# Exploring a nanobody's interface with Thermobacillus glutaredoxin

The target was glutaredoxin from Thermobacillus, a member of a family of small redox proteins. The site combined a helical face with neighboring loops, mixing charged and hydrophobic side chains. The binder was a 124-residue nanobody, numbered here sequentially along the chain. All structures and binding outcomes below are predictions, with no experimental measurement behind them.

Target sequence: MKLYTKTVCPRCLWIKSEVRRSGREVEIVDIDKEESARERLITAGVRTVPALEADGRFWTDPEAMLAKLGGGHG

Starting nanobody: QVQLVESGGGLVQAGDSLRVSCAGSGFTFRYYVMGWFRQAPGKEREFVASIYSDGSTYYADSVRGRFTISRDNAESMMYLQMNSLKPEDTAVYYCAAIDEFDGGYTRAGAYEYWGQGTQVTVSS

In the starting model, the binder's CDR1 residues Arg30 and Tyr31 met the target helix carrying Glu35, Arg38, Glu39 and Ile42. In CDR3, Phe101 lay against a largely hydrophobic patch, flanked by Asp99, Glu100 and Asp102, which paired with basic target residues. Asp54 in CDR2 formed a salt bridge with target Arg47.

Each step changed the nanobody, starting from the best design so far, and was judged against that design.

## Step 1: p.Glu100Gln

With p.Glu100Gln in place, predicted binding rose, and the change was kept. This CDR3 glutamate had formed a salt bridge with target Arg47, whereas glutamine only grazed Arg47 and Ile42. The binder's Tyr58 gained a hydrogen bond to Arg47. Perhaps the old bridge did not repay the cost of drawing another charge out of water.

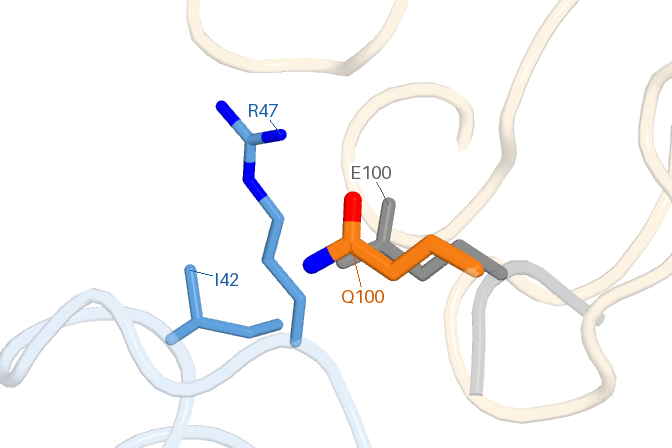
The p.Glu100Gln change beside target Ile42 and Arg47, with the old side chain gray, the new one orange and target residues blue. Each close-up shows one of several predicted models, with close polar atoms joined by dashes; the description keeps to bonds found in a majority of the models.

## Step 2: p.Asp54Glu/p.Asp99Trp

Swapping in p.Asp54Glu/p.Asp99Trp gave a much weaker predicted binder, with no reliable placement on the target. Asp54 had paired with target Arg47, and Asp99 with Lys6 and Arg38. Glutamate keeps its charge but reaches farther, while tryptophan is bulky and neutral. The latter seems more disruptive, though neither was tested alone.

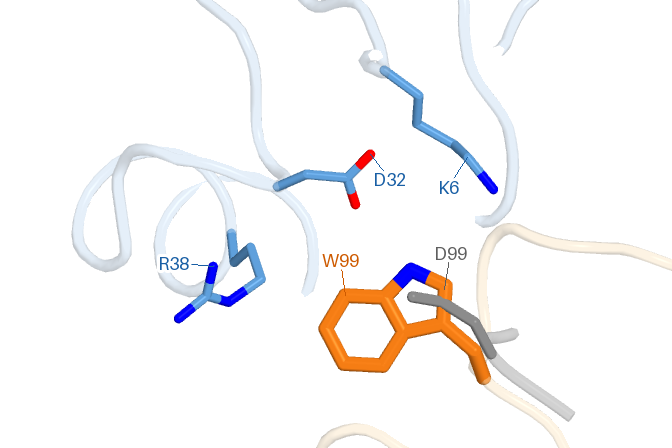
The p.Asp99Trp change with target Lys6, Asp32 and Arg38.

## Step 3: p.Tyr31Trp/p.Ser56Gly

The pair p.Tyr31Trp/p.Ser56Gly improved modelled binding, and both changes were carried forward. Like tyrosine, Trp31 rested against target Glu35, Arg38, Glu39 and Ile42. It kept the hydrogen bond to Glu39 but lost the one to Glu35. In CDR2, glycine gave up serine's hydrogen bond to Arg47. The broader ring may have covered the helix better, but the credit cannot be divided.

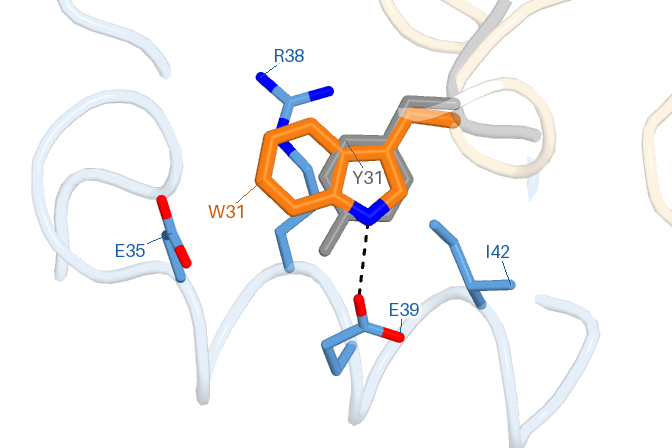
The p.Tyr31Trp change with target Glu35, Arg38, Glu39 and Ile42.

## Step 4: p.Trp31Leu/p.Gln100Thr

With p.Trp31Leu/p.Gln100Thr, predicted binding fell sharply. Leucine lost tryptophan's contact with target Arg38 and could not hydrogen-bond to Glu39, while Thr100 stayed peripheral, as glutamine had been. The binder's Thr28 gained a hydrogen bond to Glu35, but Phe101 lost contact with Val49. Removing the ring was plausibly the larger cost.

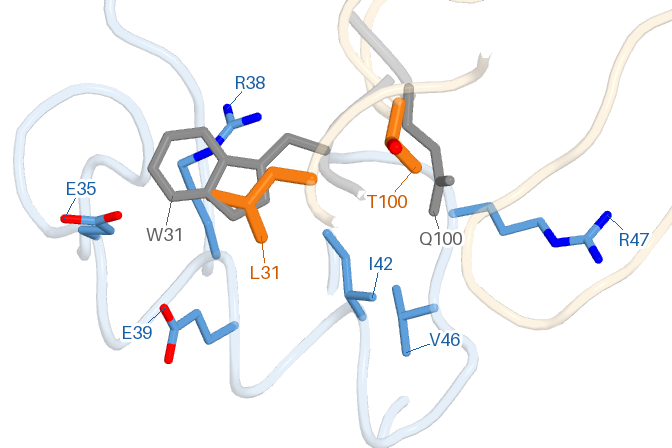
The p.Trp31Leu/p.Gln100Thr changes with target Glu35, Arg38, Glu39, Ile42, Val46 and Arg47.

## Step 5: p.Ser53Lys

Introducing p.Ser53Lys weakened the binder in the prediction. This CDR2 serine had only brushed target Ile42, and lysine lay more fully against it. The extra contact may have come at the price of holding a flexible, charged side chain beside a hydrophobic one.

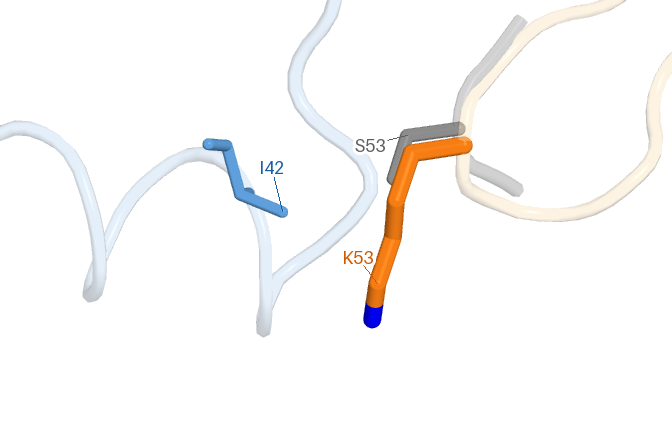
The p.Ser53Lys change beside target Ile42.

## Step 6: p.Tyr58Gln/p.Phe101Leu

The pair p.Tyr58Gln/p.Phe101Leu badly impaired computed binding. Gln58 lost tyrosine's hydrogen bond to target Arg47. Leu101 still reached Ile31, Leu41, Ile42 and the Val46–Val49 loop, but no longer Arg38. New hydrogen bonds, including ones from the CDR3 backbone to target Arg11 and Val49, suggested a shifted loop. Leucine may have filled the patch less well than a flat ring, although its effect was not isolated.

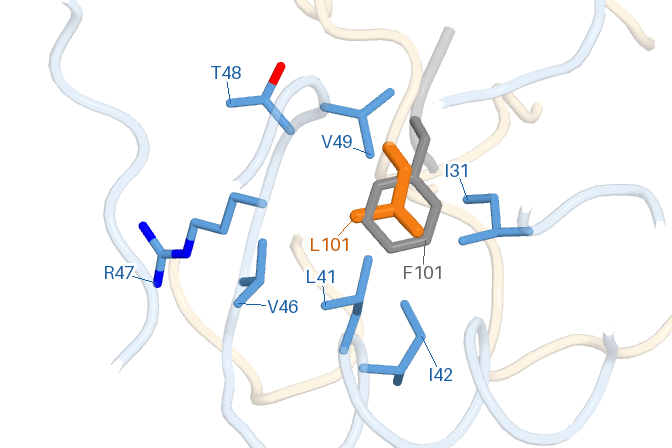
The p.Phe101Leu change with target Ile31, Leu41, Ile42 and Val46 through Val49.

## Step 7: p.Trp31His

With p.Trp31His in place, modelled binding fell. Histidine hydrogen-bonded to both target Glu35 and Glu39, but it packed only against Arg38, where tryptophan had spanned the helix from Glu35 to Ile42. This single change suggests that broad coverage mattered more here than an extra hydrogen bond.

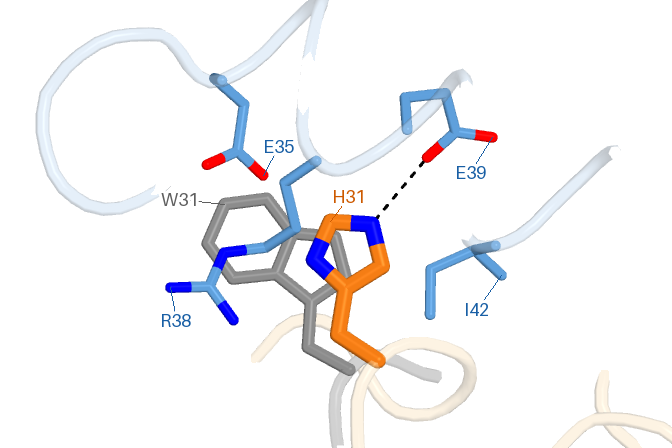
The p.Trp31His change with target Glu35, Arg38, Glu39 and Ile42.

## Step 8: p.Phe101Tyr/p.Tyr105His

Swapping in p.Phe101Tyr/p.Tyr105His produced a stronger predicted binder, which became the best design so far. Tyr101 kept the ring's hydrophobic contacts, traded target Arg38 for Lys6 and added a hydrogen bond to the Val46 backbone. Position 105, also in CDR3, had no lasting contact before or after. That points to Tyr101, whose hydroxyl can satisfy a polar backbone group, but an indirect contribution from His105 remains possible.

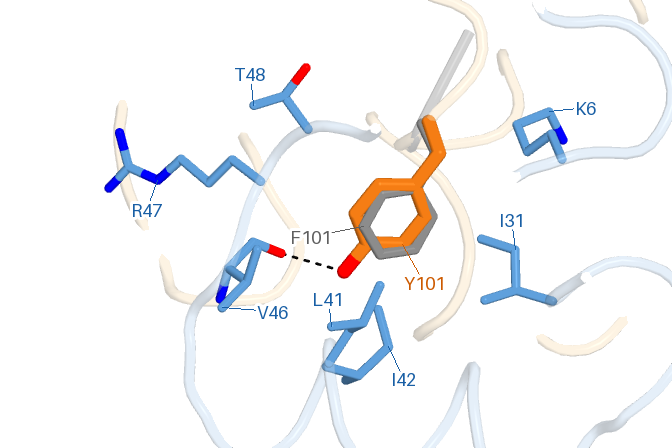
The p.Phe101Tyr change with target Lys6, Ile31, Leu41, Ile42, Val46, Arg47 and Thr48.

## Step 9: p.Trp31Asp/p.Asp99Thr

The pair p.Trp31Asp/p.Asp99Thr severely impaired predicted binding and left the nanobody's position uncertain. It put an acid where tryptophan had met target Glu35 and Glu39, and removed the charge that had paired with Lys6 and Arg38. Either could have been costly, and any relief from Asp99's like-charged neighbor, target Asp32, was evidently not enough.

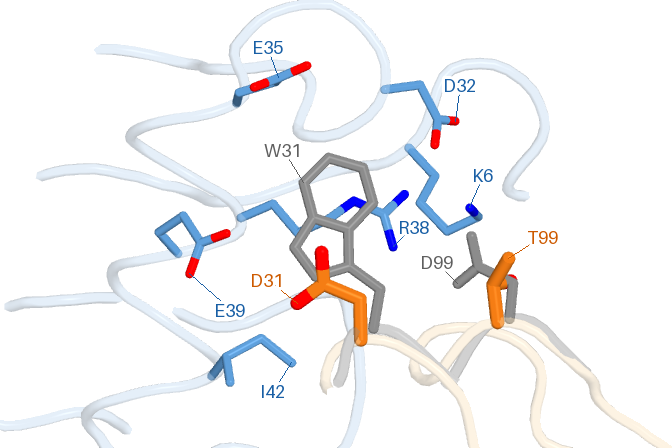
The p.Trp31Asp/p.Asp99Thr variant laid onto the earlier design's pose, with target Lys6, Asp32, Glu35, Arg38, Glu39 and Ile42.

## Step 10: p.Asp54Trp

With p.Asp54Trp, computed binding dropped. Tryptophan lay against target Arg47 in place of aspartate's salt bridge, and the binder's Tyr52 lost its own contact with that arginine. Trp31 regained contact with Ile42. Aromatic rings can stack well on arginine, but the small acid apparently suited this spot better.

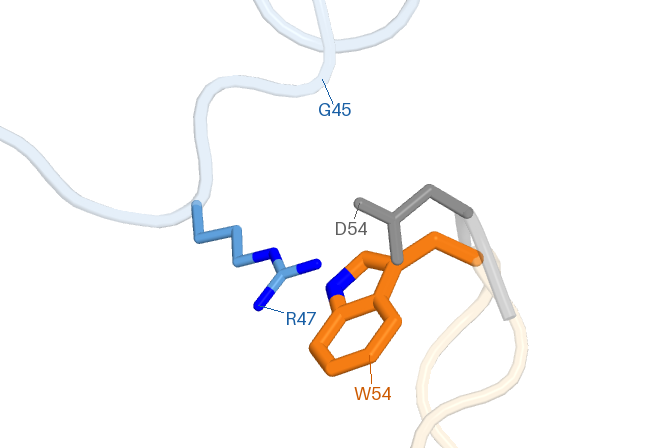
The p.Asp54Trp change with target Gly45 and Arg47.

## Step 11: p.Asp102Ser

Swapping in p.Asp102Ser left predicted binding about where it was, so the change was not kept. The CDR3 salt bridge to target Lys6 gave way to a glancing contact. That bridge seems to have contributed little, perhaps because water competed for both charges or because Asp99 also paired with Lys6.

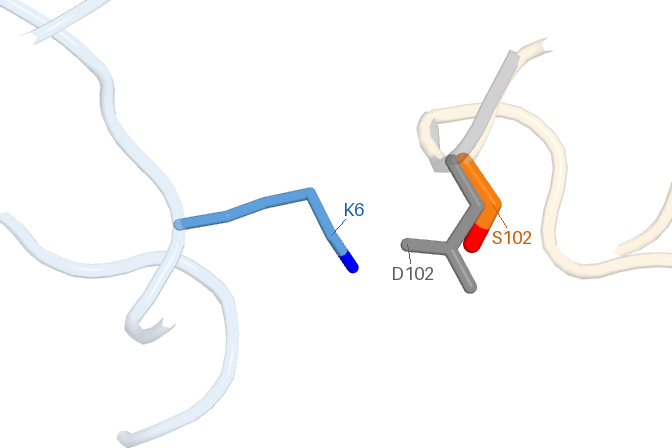
The p.Asp102Ser change beside target Lys6.

## Step 12: p.Gly56Leu/p.Tyr58Phe

The pair p.Gly56Leu/p.Tyr58Phe made little difference to modelled binding and was set aside. Leucine settled against target Arg47, which glycine had only skimmed. Tyr58 by now had no steady hold on the target, and phenylalanine found none. This edge of CDR2 appeared tolerant, unless the two effects cancelled.

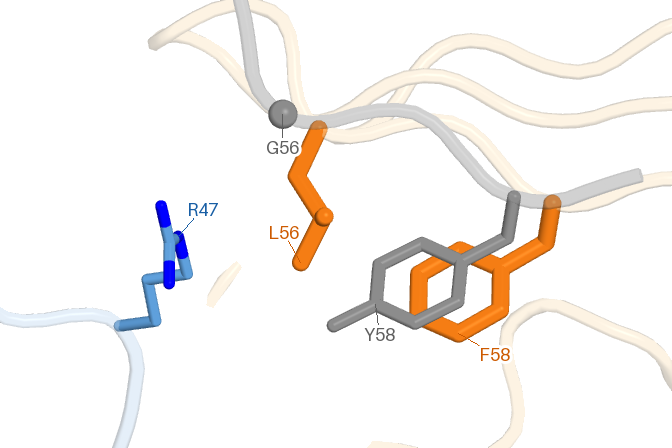
The p.Gly56Leu/p.Tyr58Phe changes near target Arg47.

## Step 13: p.Arg30Leu/p.Trp31Phe

With p.Arg30Leu/p.Trp31Phe in place, predicted binding fell steeply. Leu30 traded a salt bridge with target Glu39 for contact with Ile42. Phe31 covered the helix well but lacked tryptophan's hydrogen-bond donor. Glu39 thus lost both polar partners, a likely cause of the drop, which a renewed bond between the binder's Tyr58 and target Arg47 did not offset.

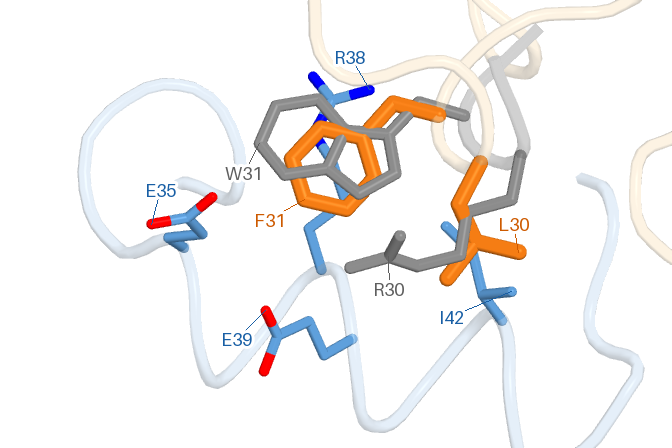
The p.Arg30Leu/p.Trp31Phe changes with target Glu35, Arg38, Glu39 and Ile42.

## Step 14: p.Tyr101Arg/p.Asp102Glu

Introducing p.Tyr101Arg/p.Asp102Glu made the binder far weaker in the prediction, with no trustworthy bound arrangement. Arginine replaced the ring on the hydrophobic patch with a positive charge, in a region bordered by target Lys6, Arg38 and Arg47. Glutamate lengthened the acid that had paired with Lys6. Since position 102 had tolerated serine, Arg101 is the likelier cause.

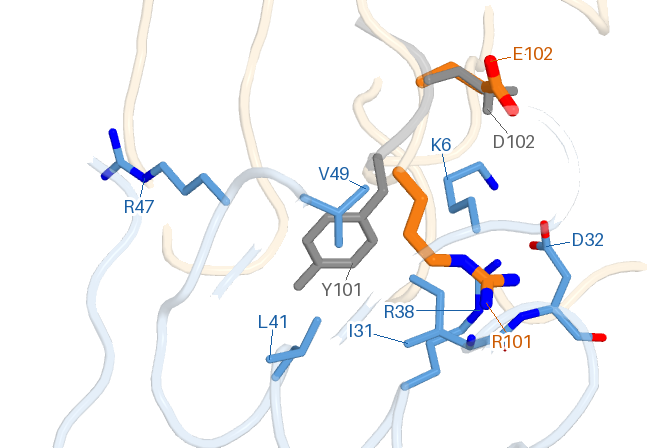
The p.Tyr101Arg/p.Asp102Glu variant laid onto the earlier design's pose, with target Lys6, Ile31, Asp32, Arg38, Leu41, Arg47 and Val49.

## Step 15: p.Tyr52Lys/p.Asp54Thr

The pair p.Tyr52Lys/p.Asp54Thr greatly impaired computed binding. Both CDR2 residues had engaged target Arg47, tyrosine by packing and aspartate through a salt bridge. Lys52 hardly reached it, and Thr54 made no stable contact. Removing an acid while adding a base probably made the loop less welcoming to arginine.

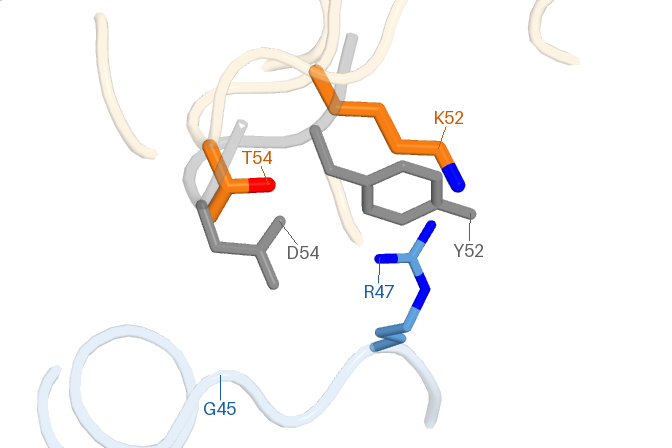
The p.Tyr52Lys/p.Asp54Thr changes with target Gly45 and Arg47.

## Step 16: p.Tyr52Gln

With p.Tyr52Gln, predicted binding stayed roughly level, and tyrosine was retained. Glutamine rested against target Arg47 as the ring had. Meanwhile, the binder's Gln100 gained closer contact with Ile42 and a hydrogen bond to the Arg47 backbone. Position 52 apparently did not need to be aromatic.

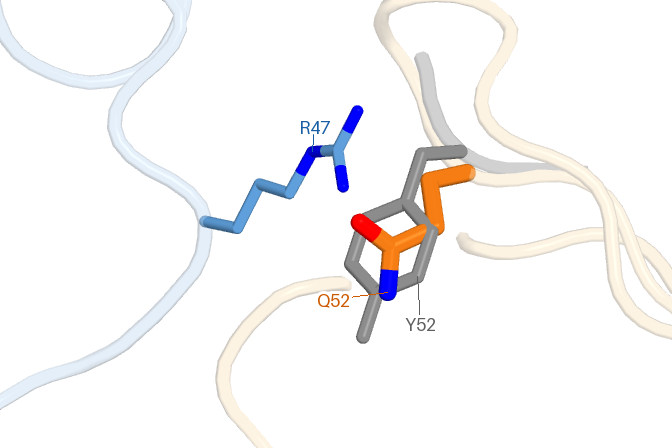
The p.Tyr52Gln change beside target Arg47.

## Step 17: p.Trp31Asp/p.Tyr101Phe

Swapping in p.Trp31Asp/p.Tyr101Phe gave a far weaker modelled binder. Asp31 still touched target Arg38 but lost the hydrogen bond to Glu39 and sat close to the like-charged Glu35. Phe101 kept most of the patch but lost the bond to the Val46 backbone. Earlier best designs had carried Phe101, so the acid at position 31 probably did most of the harm.

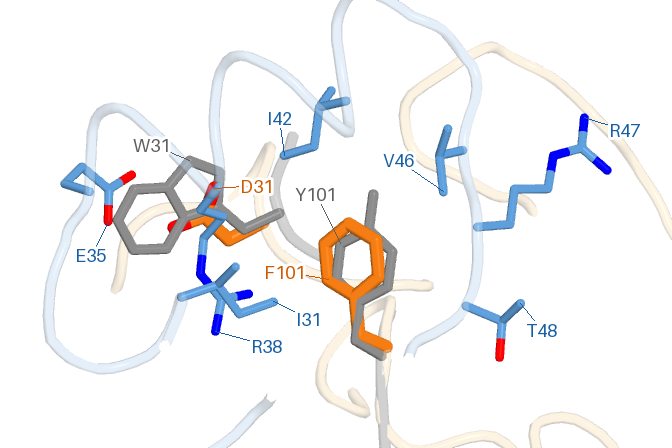
The p.Trp31Asp/p.Tyr101Phe changes with target Ile31, Glu35, Arg38, Ile42, Val46, Arg47 and Thr48.

## Step 18: p.Tyr58Arg

The change p.Tyr58Arg improved predicted binding and was carried forward. Neither tyrosine nor arginine at this CDR2 position held a steady contact with the target, so the contacts do not explain the gain.

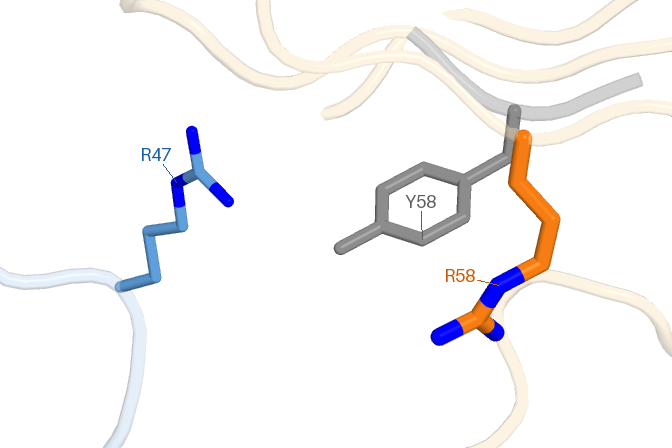
The p.Tyr58Arg change with target Arg47.

## Step 19: p.Arg30Met/p.Trp31Gln

With p.Arg30Met/p.Trp31Gln in place, computed binding fell a long way. Met30 lost the salt bridge to target Glu39 and only grazed Ile42. Gln31 lay against Arg38 and Ile42 but gave up tryptophan's contacts with both glutamates. As in step 13, a large loss accompanied CDR1 letting go of its polar bonds to Glu39.

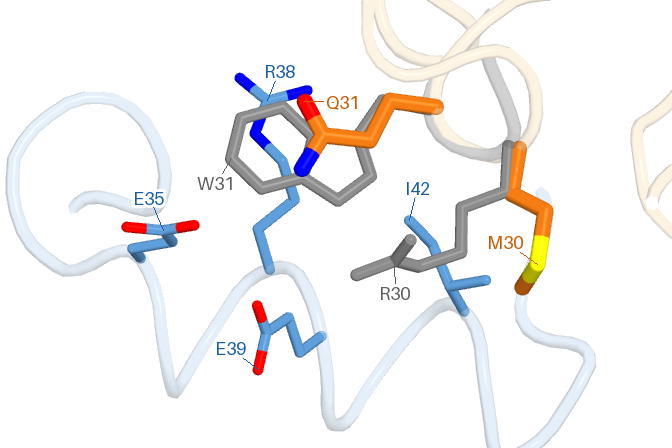
The p.Arg30Met/p.Trp31Gln changes with target Glu35, Arg38, Glu39 and Ile42.

## The resulting design

The best design overall came from step 18 and carried p.Tyr31Trp/p.Ser56Gly/p.Tyr58Arg/p.Glu100Gln/p.Phe101Tyr/p.Tyr105His. It was predicted to bind far better than the starting nanobody, with a confidently modelled interface.

Final nanobody: QVQLVESGGGLVQAGDSLRVSCAGSGFTFRWYVMGWFRQAPGKEREFVASIYSDGGTRYADSVRGRFTISRDNAESMMYLQMNSLKPEDTAVYYCAAIDQYDGGHTRAGAYEYWGQGTQVTVSS

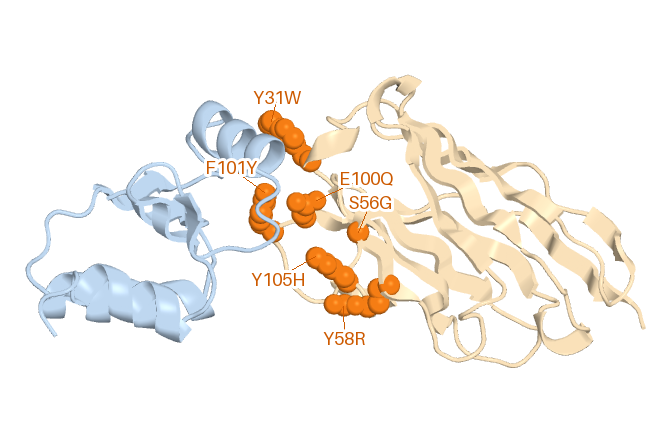
The whole final complex, with the target pale blue, the binder pale orange and side chains that differ from the start as orange spheres.

## What this target wants from a binder

The predictions favor an aromatic ring at binder position 101, set against target Ile31, Leu41, Ile42 and the Val46–Val49 loop. Tyrosine, which also hydrogen-bonded to the Val46 backbone, looked best. On the helix, they favor a broad ring with a hydrogen-bond donor at position 31, preferably tryptophan, alongside Arg30 to pair with target Glu39.

Around these anchors, the models favor Asp54 facing target Arg47 and Asp99 facing Lys6 and Arg38, although Asp99 was only ever replaced alongside other changes. Not every salt bridge earned its place: neutral glutamine was preferred to glutamate at binder position 100, and Asp102 was dispensable. Position 52 accepted glutamine, position 56 seemed flexible in its needs, and Arg58 helped for reasons unknown.

The predictions argue against smaller or acidic side chains at binder position 31, leaving target Glu39 without polar partners, lysine at 53 and tryptophan at 54. Leucine or arginine at 101 and lysine at 52 also look risky, though that evidence came only from paired changes.